# Side-chain chemistry at a nanobody interface with a helix-turn-helix protein

A surface that mixes acidic side chains, small hydrophobic patches and exposed backbone poses a chemical problem: a binder must cover the nonpolar parts without stranding the polar groups beside them. The target here is a helix-turn-helix domain-containing protein from Verrucomicrobiota, possibly one domain of a longer chain, and the binder is a nanobody (VHH). All structures, and all reported gains, losses and neutral effects, are computational estimates rather than measurements.

Target sequence: MKATTLKPAALPTTYTELVALQVPRPIHDRAAYDNAVEIVHSLAGFKLNRDQDDYLQLMAKLVEDYESETLPEPAPVAGIETLKFLLADNGLTADDLGQILGVNRSIAYRILKGARNLTATHIKKLSARFAVSADLLLA

Starting nanobody: QVQLVESGGGLVQSGDSLRLSCTASGRISGALLMGWYRQAPGKRRELVADITSRGVTNYADSVKGRFTISRDNTKDTVYLQMNSLKPEDTAVYYCNAFYTRDNSKYWGKGTQVTVSS

Co-folded model of the target and the binder:
Amino acid sequence: MKATTLKPAALPTTYTELVALQVPRPIHDRAAYDNAVEIVHSLAGFKLNRDQDDYLQLMAKLVEDYESETLPEPAPVAGIETLKFLLADNGLTADDLGQILGVNRSIAYRILKGARNLTATHIKKLSARFAVSADLLLA
Amino acid sequence: QVQLVESGGGLVQSGDSLRLSCTASGRISGALLMGWYRQAPGKRRELVADITSRGVTNYADSVKGRFTISRDNTKDTVYLQMNSLKPEDTAVYYCNAFYTRDNSKYWGKGTQVTVSS
Repeated sequence: MKATTLKPAALPTTYTELVALQVPRPIHDRAAYDNAVEIVHSLAGFKLNRDQDDYLQLMAKLVEDYESETLPEPAPVAGIETLKFLLADNGLTADDLGQILGVNRSIAYRILKGARNLTATHIKKLSARFAVSADLLLA
Repeated sequence: QVQLVESGGGLVQSGDSLRLSCTASGRISGALLMGWYRQAPGKRRELVADITSRGVTNYADSVKGRFTISRDNTKDTVYLQMNSLKPEDTAVYYCNAFYTRDNSKYWGKGTQVTVSS
């Protein structure tokens, strides 16, 4: 069985057919995990009938068990990494950051190196300039 | 009951970047999946990207290599970094959360992204 990205209209509507697509079982390796999680991705965001909901609930629990036992928590996203992405995508330099923040180039460079934190005033200016939530820029 | 609030949408030019955020009123550490869906006028809602509680990602083919989803369970927030935006990316973007404990699904109200040529 191939667990590829499936459209909701292409998914089986009965529990027996879903089982035939992918038999639910405890997950022991990454390949089995990848197949199971792909099915969860295909179902979770869509309106489902009772059989599809029951199948999703079982597969999701098996996926969750594997994840809790095997995979580490994702790392928090640092606000300074978000700032670097915004500058790079907009073709902006440390000089441009200094102009946006009202600080000289030396201070802008230290901010980008992580040697100086963004202040609330800096975050307000960046949030306004890039049209992003201030929360994305918090450390 | 969990509320999801999206932010970061707007009007941009083709080739620009945007970063969306979705903040939950409750803990997202218990959500097996957090995701972004989009719906353009006259189109069906489609998956853009989702991410499991342990950071395993899934992307629609149309956004692979351009969009990056991430989640920060300590801030109860999921992000969508959208690079190299195209007019075809114009849509309302919705945040979604799926909790395995009670098989519950939550949706945000959506944020508009408009990409002009």

Numbering is sequential along each chain and follows no antibody scheme. Residues belong to the binder unless marked as the target's. Each mutant is built on and compared with the template, the best design up to that point.

## CDR2 and CDR3 at the flanks of the site

The first mutant is S53H+K105R. In CDR2, S53 hydrogen-bonds to target E67. In CDR3, K105 forms a salt bridge with target D53, rests on target A44 and hydrogen-bonds to its backbone. Predicted binding improves, and the mutant becomes the template. H53 only grazes target E67, E73 and P74. R105 keeps the salt bridge and the packing, moves its backbone hydrogen bond to target F46 and reaches target L48. Arginine's longer reach may help, but this pair alone cannot apportion the gain.

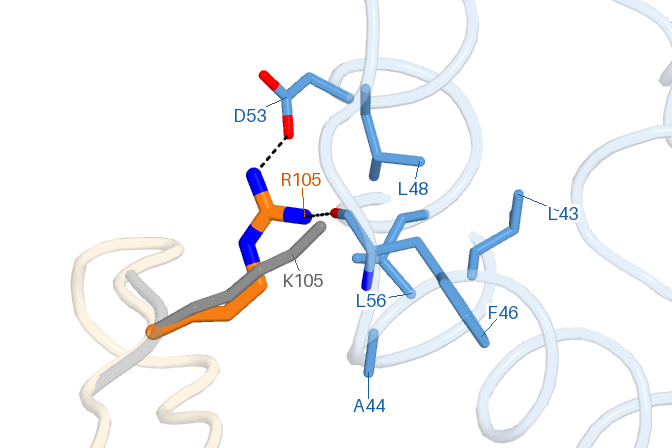
K105R near target A44, F46, L48 and D53, with the old binder laid onto the new pose; the old side chain is gray, the new one orange and target residues blue. Dashes in these pictures mark polar contacts in a single prediction; the text counts only contacts that most of the models share.

R54K alters a CDR2 residue that lies against target E67, L71 and E73, forms a salt bridge with the last and hydrogen-bonds to the backbone of the other two. Judged against the template, the modelled hold on the target is looser. K54 retains the salt bridge but loses the packing on target E73 and the bond to the backbone of target E67. Charge alone seems insufficient, probably because arginine's flat guanidinium group can serve more partners at once.

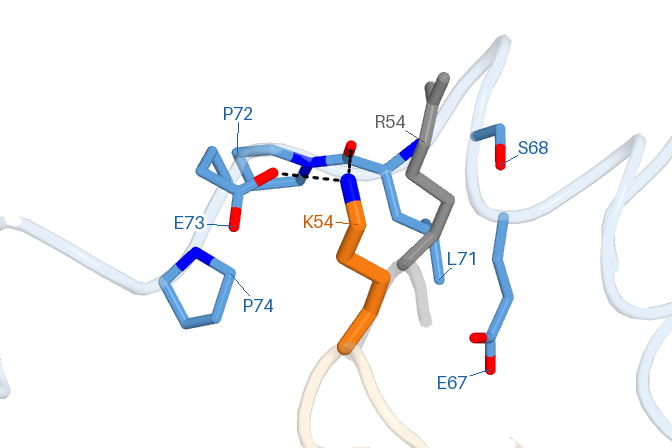
R54K beside target E67, L71 and E73.

In N58F+N103G, the CDR2 asparagine being replaced touches and hydrogen-bonds to target H41, while the CDR3 asparagine rests on target Q57. With both mutations in place, predicted binding is about the same, and the template stands. F58 trades the hydrogen bond for packing across target V37 and H41, and G103 scarcely meets target Q57. Either both changes are tolerated or they offset each other.

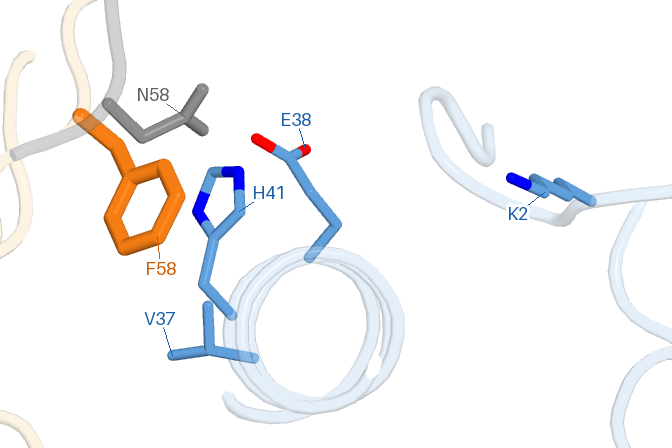
N58F beside target V37 and H41.

R54F+R105L replaces the arginines that pair with target E73 and D53, respectively. The computed verdict on binding is much worse. No reliable pose emerges, so new contacts cannot be described. Neither hydrophobic side chain can form a salt bridge or a hydrogen bond, which plausibly leaves both flanks unanchored, although the two effects are not separated.

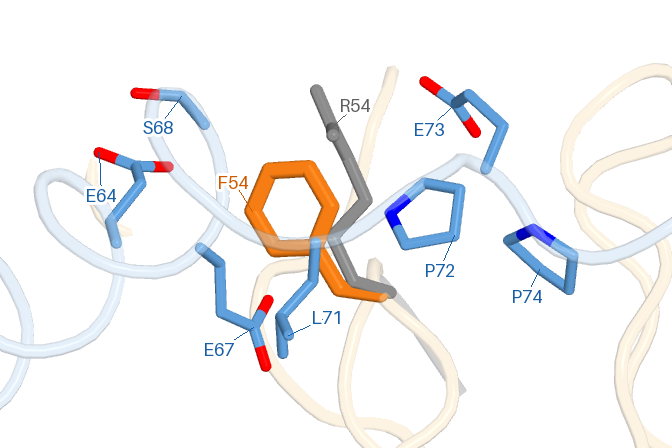
R54F near target E67, L71 and E73, with the mutant laid onto the earlier design's pose.

R105K restores lysine where arginine contacts target A44, F46, L48 and D53. Relative to the template, the predicted hold is neither firmer nor looser, and R105 stays. K105 gives up target L48 but keeps the salt bridge and hydrogen-bonds to the backbone of target A44 and F46. Either cation appears adequate. This points to S53H as the source of the first gain, though the sparse contacts of H53 do not explain it.

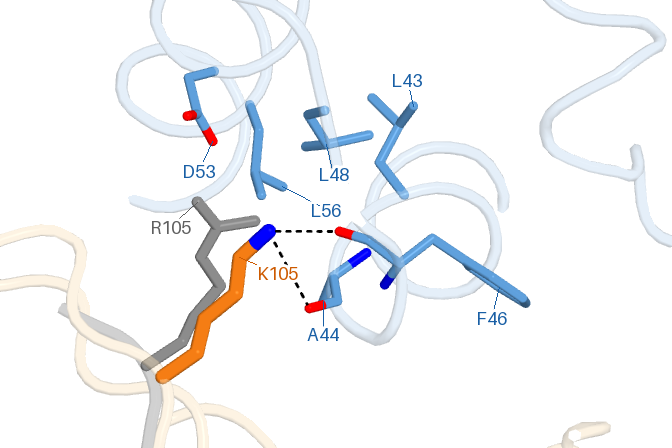
R105K among target A44, F46, L48 and D53.

## The central helical face and its borders

F98Y adds a hydroxyl to the CDR3 ring that sits on target A44, L56 and A60. With this mutation, predicted binding is stronger, and Y98 enters the template. Tyrosine covers the same residues and makes no new hydrogen bond to the target, while R105 loses its contacts with target F46 and L48. The ring evidently still fits the patch, but the contacts do not account for the improvement.

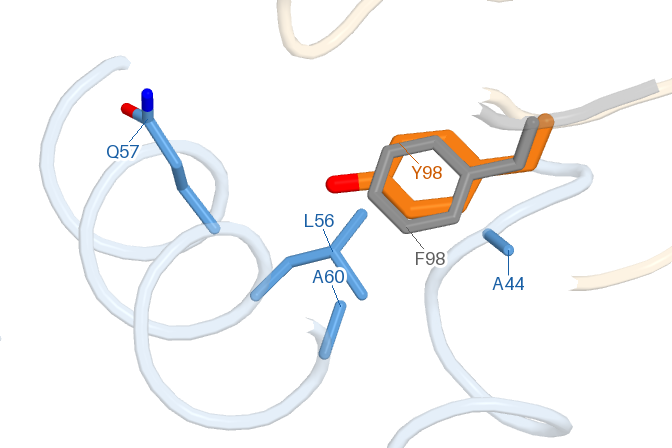
F98Y over target A44, L56 and A60.

D50N+R105P changes a CDR2 aspartate that touches and hydrogen-bonds to target H41, along with the arginine paired with target D53. Predicted binding worsens sharply. N50 preserves both interactions, whereas P105 has no persistent target contact. Nearby, N103 loses a hydrogen bond to target D53, and Y98 loses its packing on target A44. Proline is the likelier cause, since it removes the charge and may distort CDR3, but it is not tested alone.

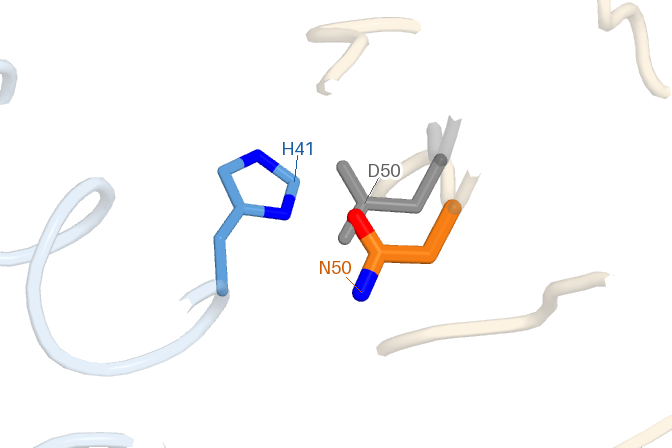
D50N beside target H41.

L32E+G55L involves a CDR1 leucine lying on target A60, V63 and E64, and a CDR2 glycine that just brushes target P74. Against the template, the modelled hold is far looser, and the mutant has no dependable pose. Glutamate would bring a negative charge onto a partly hydrophobic patch next to target E64, and leucine may crowd a turn suited to glycine. Either could be responsible.

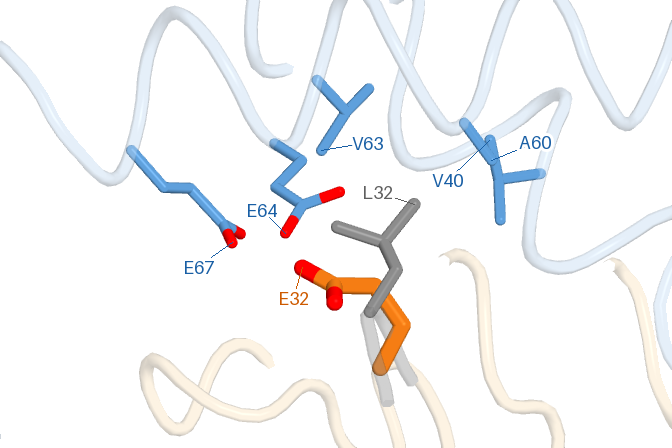
L32E near target A60, V63 and E64.

D50Y puts an aromatic ring in place of the aspartate bonded to target H41. Binding is predicted to be much weaker than for the template. Y50 packs on target V37 and H41 without the hydrogen bond, and the pose shifts. N58 loses contact with target H41, as does framework D72 with target P76. The ring is probably too bulky to fit without displacing the binder.

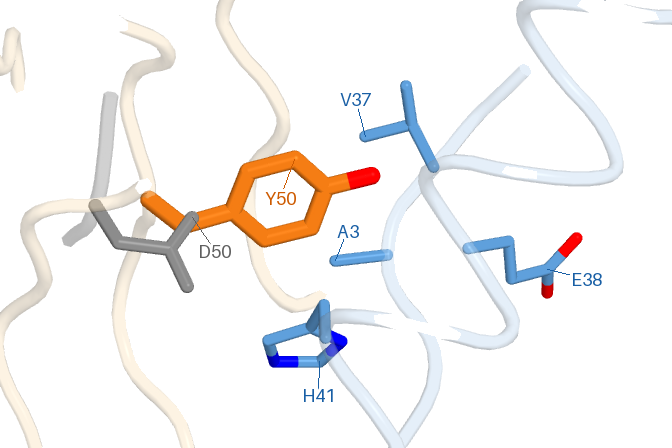
D50Y beside target V37 and H41.

Y98W enlarges the ring over target A44, L56 and A60. The computed verdict is a large decline in binding. W98 keeps those contacts and adds target Q57, but in CDR1, L32 comes away from target V63 and L33 from target H41. The larger indole may prop the surfaces apart, gaining contact locally at its neighbours' expense.

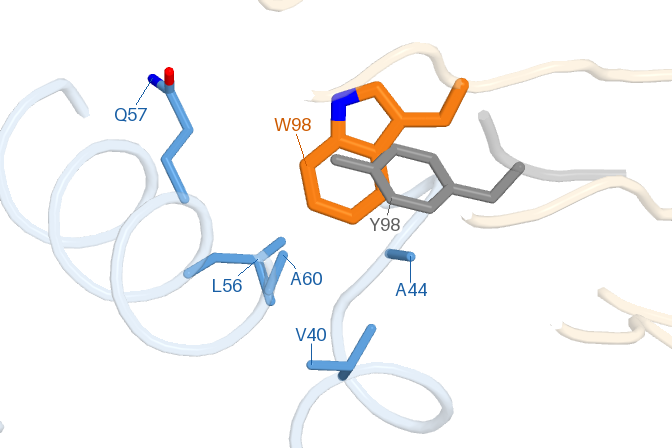
Y98W over target A44, L56, Q57 and A60.

In T52I+N103E, the original CDR2 threonine hydrogen-bonds to target E67, and the asparagine bonds to target D53 while resting on target Q57. Compared with the template, the predicted hold is much looser. I52 packs on target V37 and E103 forms a salt bridge with target K61, but both original hydrogen bonds disappear. Removing donors from two target carboxylates may cost more than the new contacts return, with each mutation's share unknown.

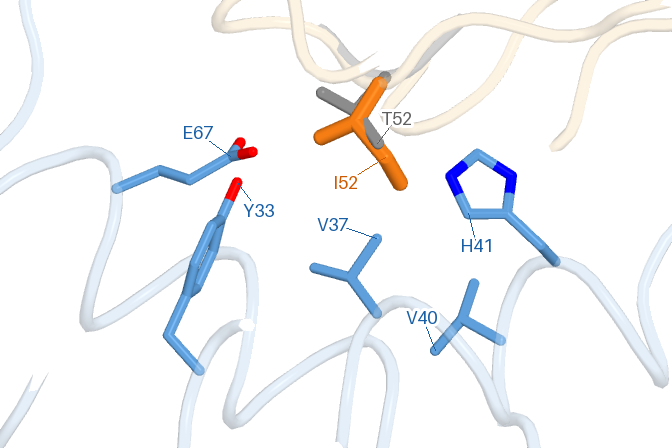
T52I near target V37 and E67.

N96D+Y98R changes two CDR3 residues, an asparagine at the fringe of target A44 and G45 and the tyrosine on target A44, L56 and A60. With these in place, modelled binding is weaker. D96 makes no lasting contact, and R98 hydrogen-bonds to the backbone of target H41 and A44 but leaves target L56 and A60. The pose shifts, and framework Y37 no longer packs on target G45. The new polar bonds seem a poor exchange for aromatic cover, though D96 may also contribute.

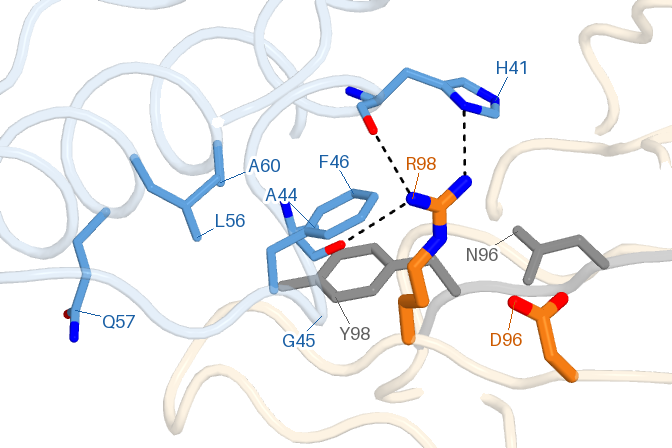
Y98R and N96D near target H41, A44, G45, L56 and A60.

N58D+Y98W alters the asparagine resting on target H41 and, again, the ring on target A44, L56 and A60. Predicted binding falls steeply. Both new side chains retain those contacts, yet L32 and L33 lose the same partners as with Y98W alone. Tryptophan could explain the result by itself, so little is learned about D58.

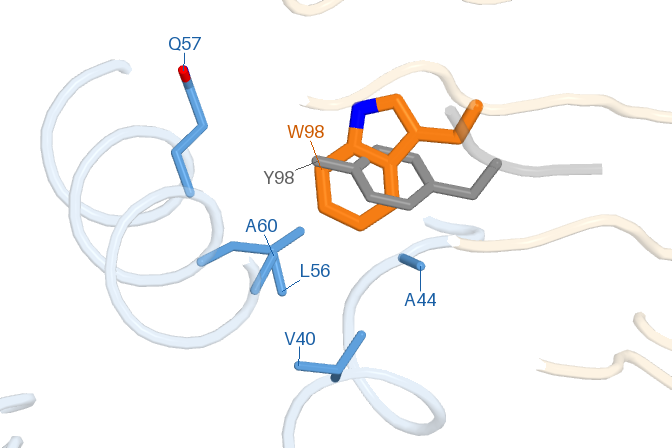
Y98W, in the mutant also carrying N58D, over target A44, L56 and A60.

## The acidic rim and the target's H41–G45 segment

H53F replaces the histidine that lightly touches target E67, E73 and P74. Judged against the template, the computed hold is looser. F53 also makes little contact, but R54 loses its bond to the backbone of target E67, and framework N73 loses its hydrogen bond to target E73. A nonpolar ring may disturb this polar network where an imidazole is accommodated.

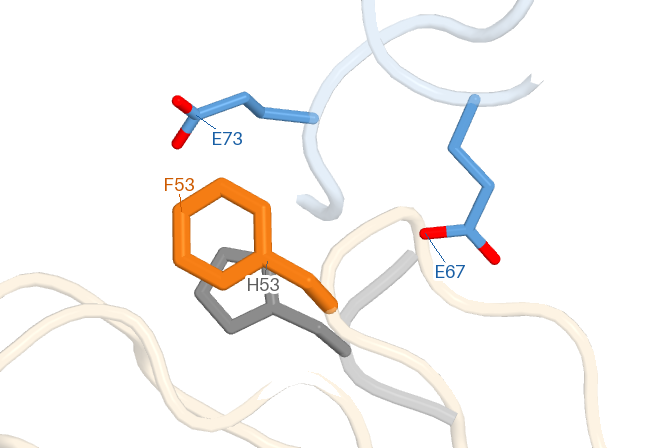
H53F near target E67 and E73.

R54S+Y98S shortens both the arginine engaging target E67, L71 and E73 and the tyrosine covering target A44, L56 and A60. With the two serines, predicted binding is far weaker. The binder adopts a different pose, in which S54 merely skims target H41 and S98 has no stable partner. Losing the rim's polar network and the central packing together probably leaves too little to fix the orientation.

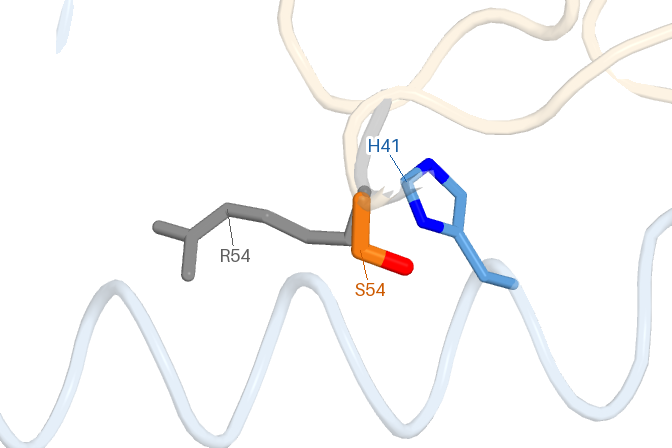
R54S near target H41, with the old binder laid onto the new pose.

D50P+N96H changes the aspartate bonded to target H41 and the asparagine that hardly reaches target A44 and G45. The modelled verdict is improved binding, and the mutant becomes the template. P50 packs on target H41 without a hydrogen bond. H96 packs on target A44 and G45 and bonds to the backbone of the former. Framework Y37 gains a bond to the backbone of target G45, and framework L47 reaches target L6. Histidine may fill a gap while compact proline avoids the crowding inferred for tyrosine, but neither is tested alone.

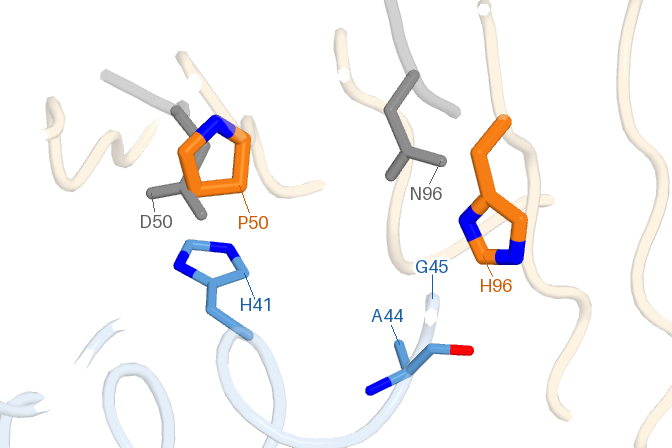
N96H and D50P beside target H41, A44 and G45.

## The resulting complex

The best design overall carries D50P+S53H+N96H+F98Y+K105R. It is predicted to bind far better than the starting nanobody, with a confidently modelled interface.

Final nanobody: QVQLVESGGGLVQSGDSLRLSCTASGRISGALLMGWYRQAPGKRRELVAPITHRGVTNYADSVKGRFTISRDNTKDTVYLQMNSLKPEDTAVYYCHAYYTRDNSRYWGKGTQVTVSS

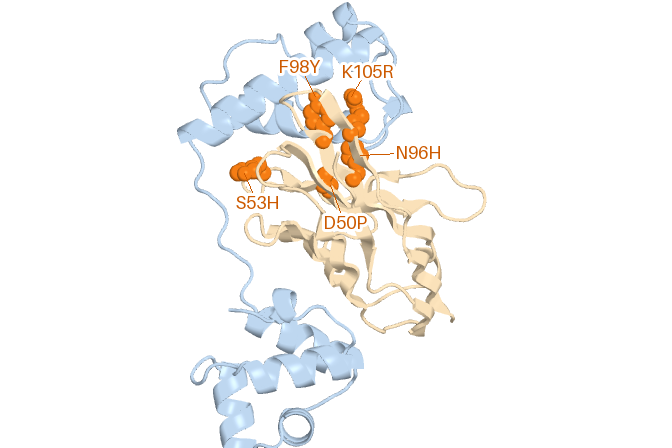
The whole final complex, with the target pale blue, the binder pale orange and side chains that differ from the start shown as orange spheres.

## What the target wants from a binder

At the acidic rim, the predictions favor arginine at binder position 54, where it engages target E67, L71 and E73 through charge, packing and backbone hydrogen bonds. Histidine is preferred at 53, and the best design keeps T52 as a donor to target E67. On the other flank, either arginine or lysine at 105 serves target D53.

In the centre, the predictions favor a single aromatic ring at 98 over target L56 and A60, with tyrosine ahead of phenylalanine, alongside the retained L32 on target A60 and V63. Compact P50 against target H41 and H96 against target A44 and G45 are favored as a pair. Positions 58 and 103 appear more permissive, on the evidence of one double mutant.

The clearest changes to avoid are tyrosine at 50, tryptophan at 98, lysine at 54 and phenylalanine at 53. Combinations that strip the charge from 54 or 105, the ring from 98, the hydroxyl from 52 or the hydrophobic side chain from 32 are also disfavored. Across these models, an added contact is seldom worthwhile if it unseats the neighbouring residues.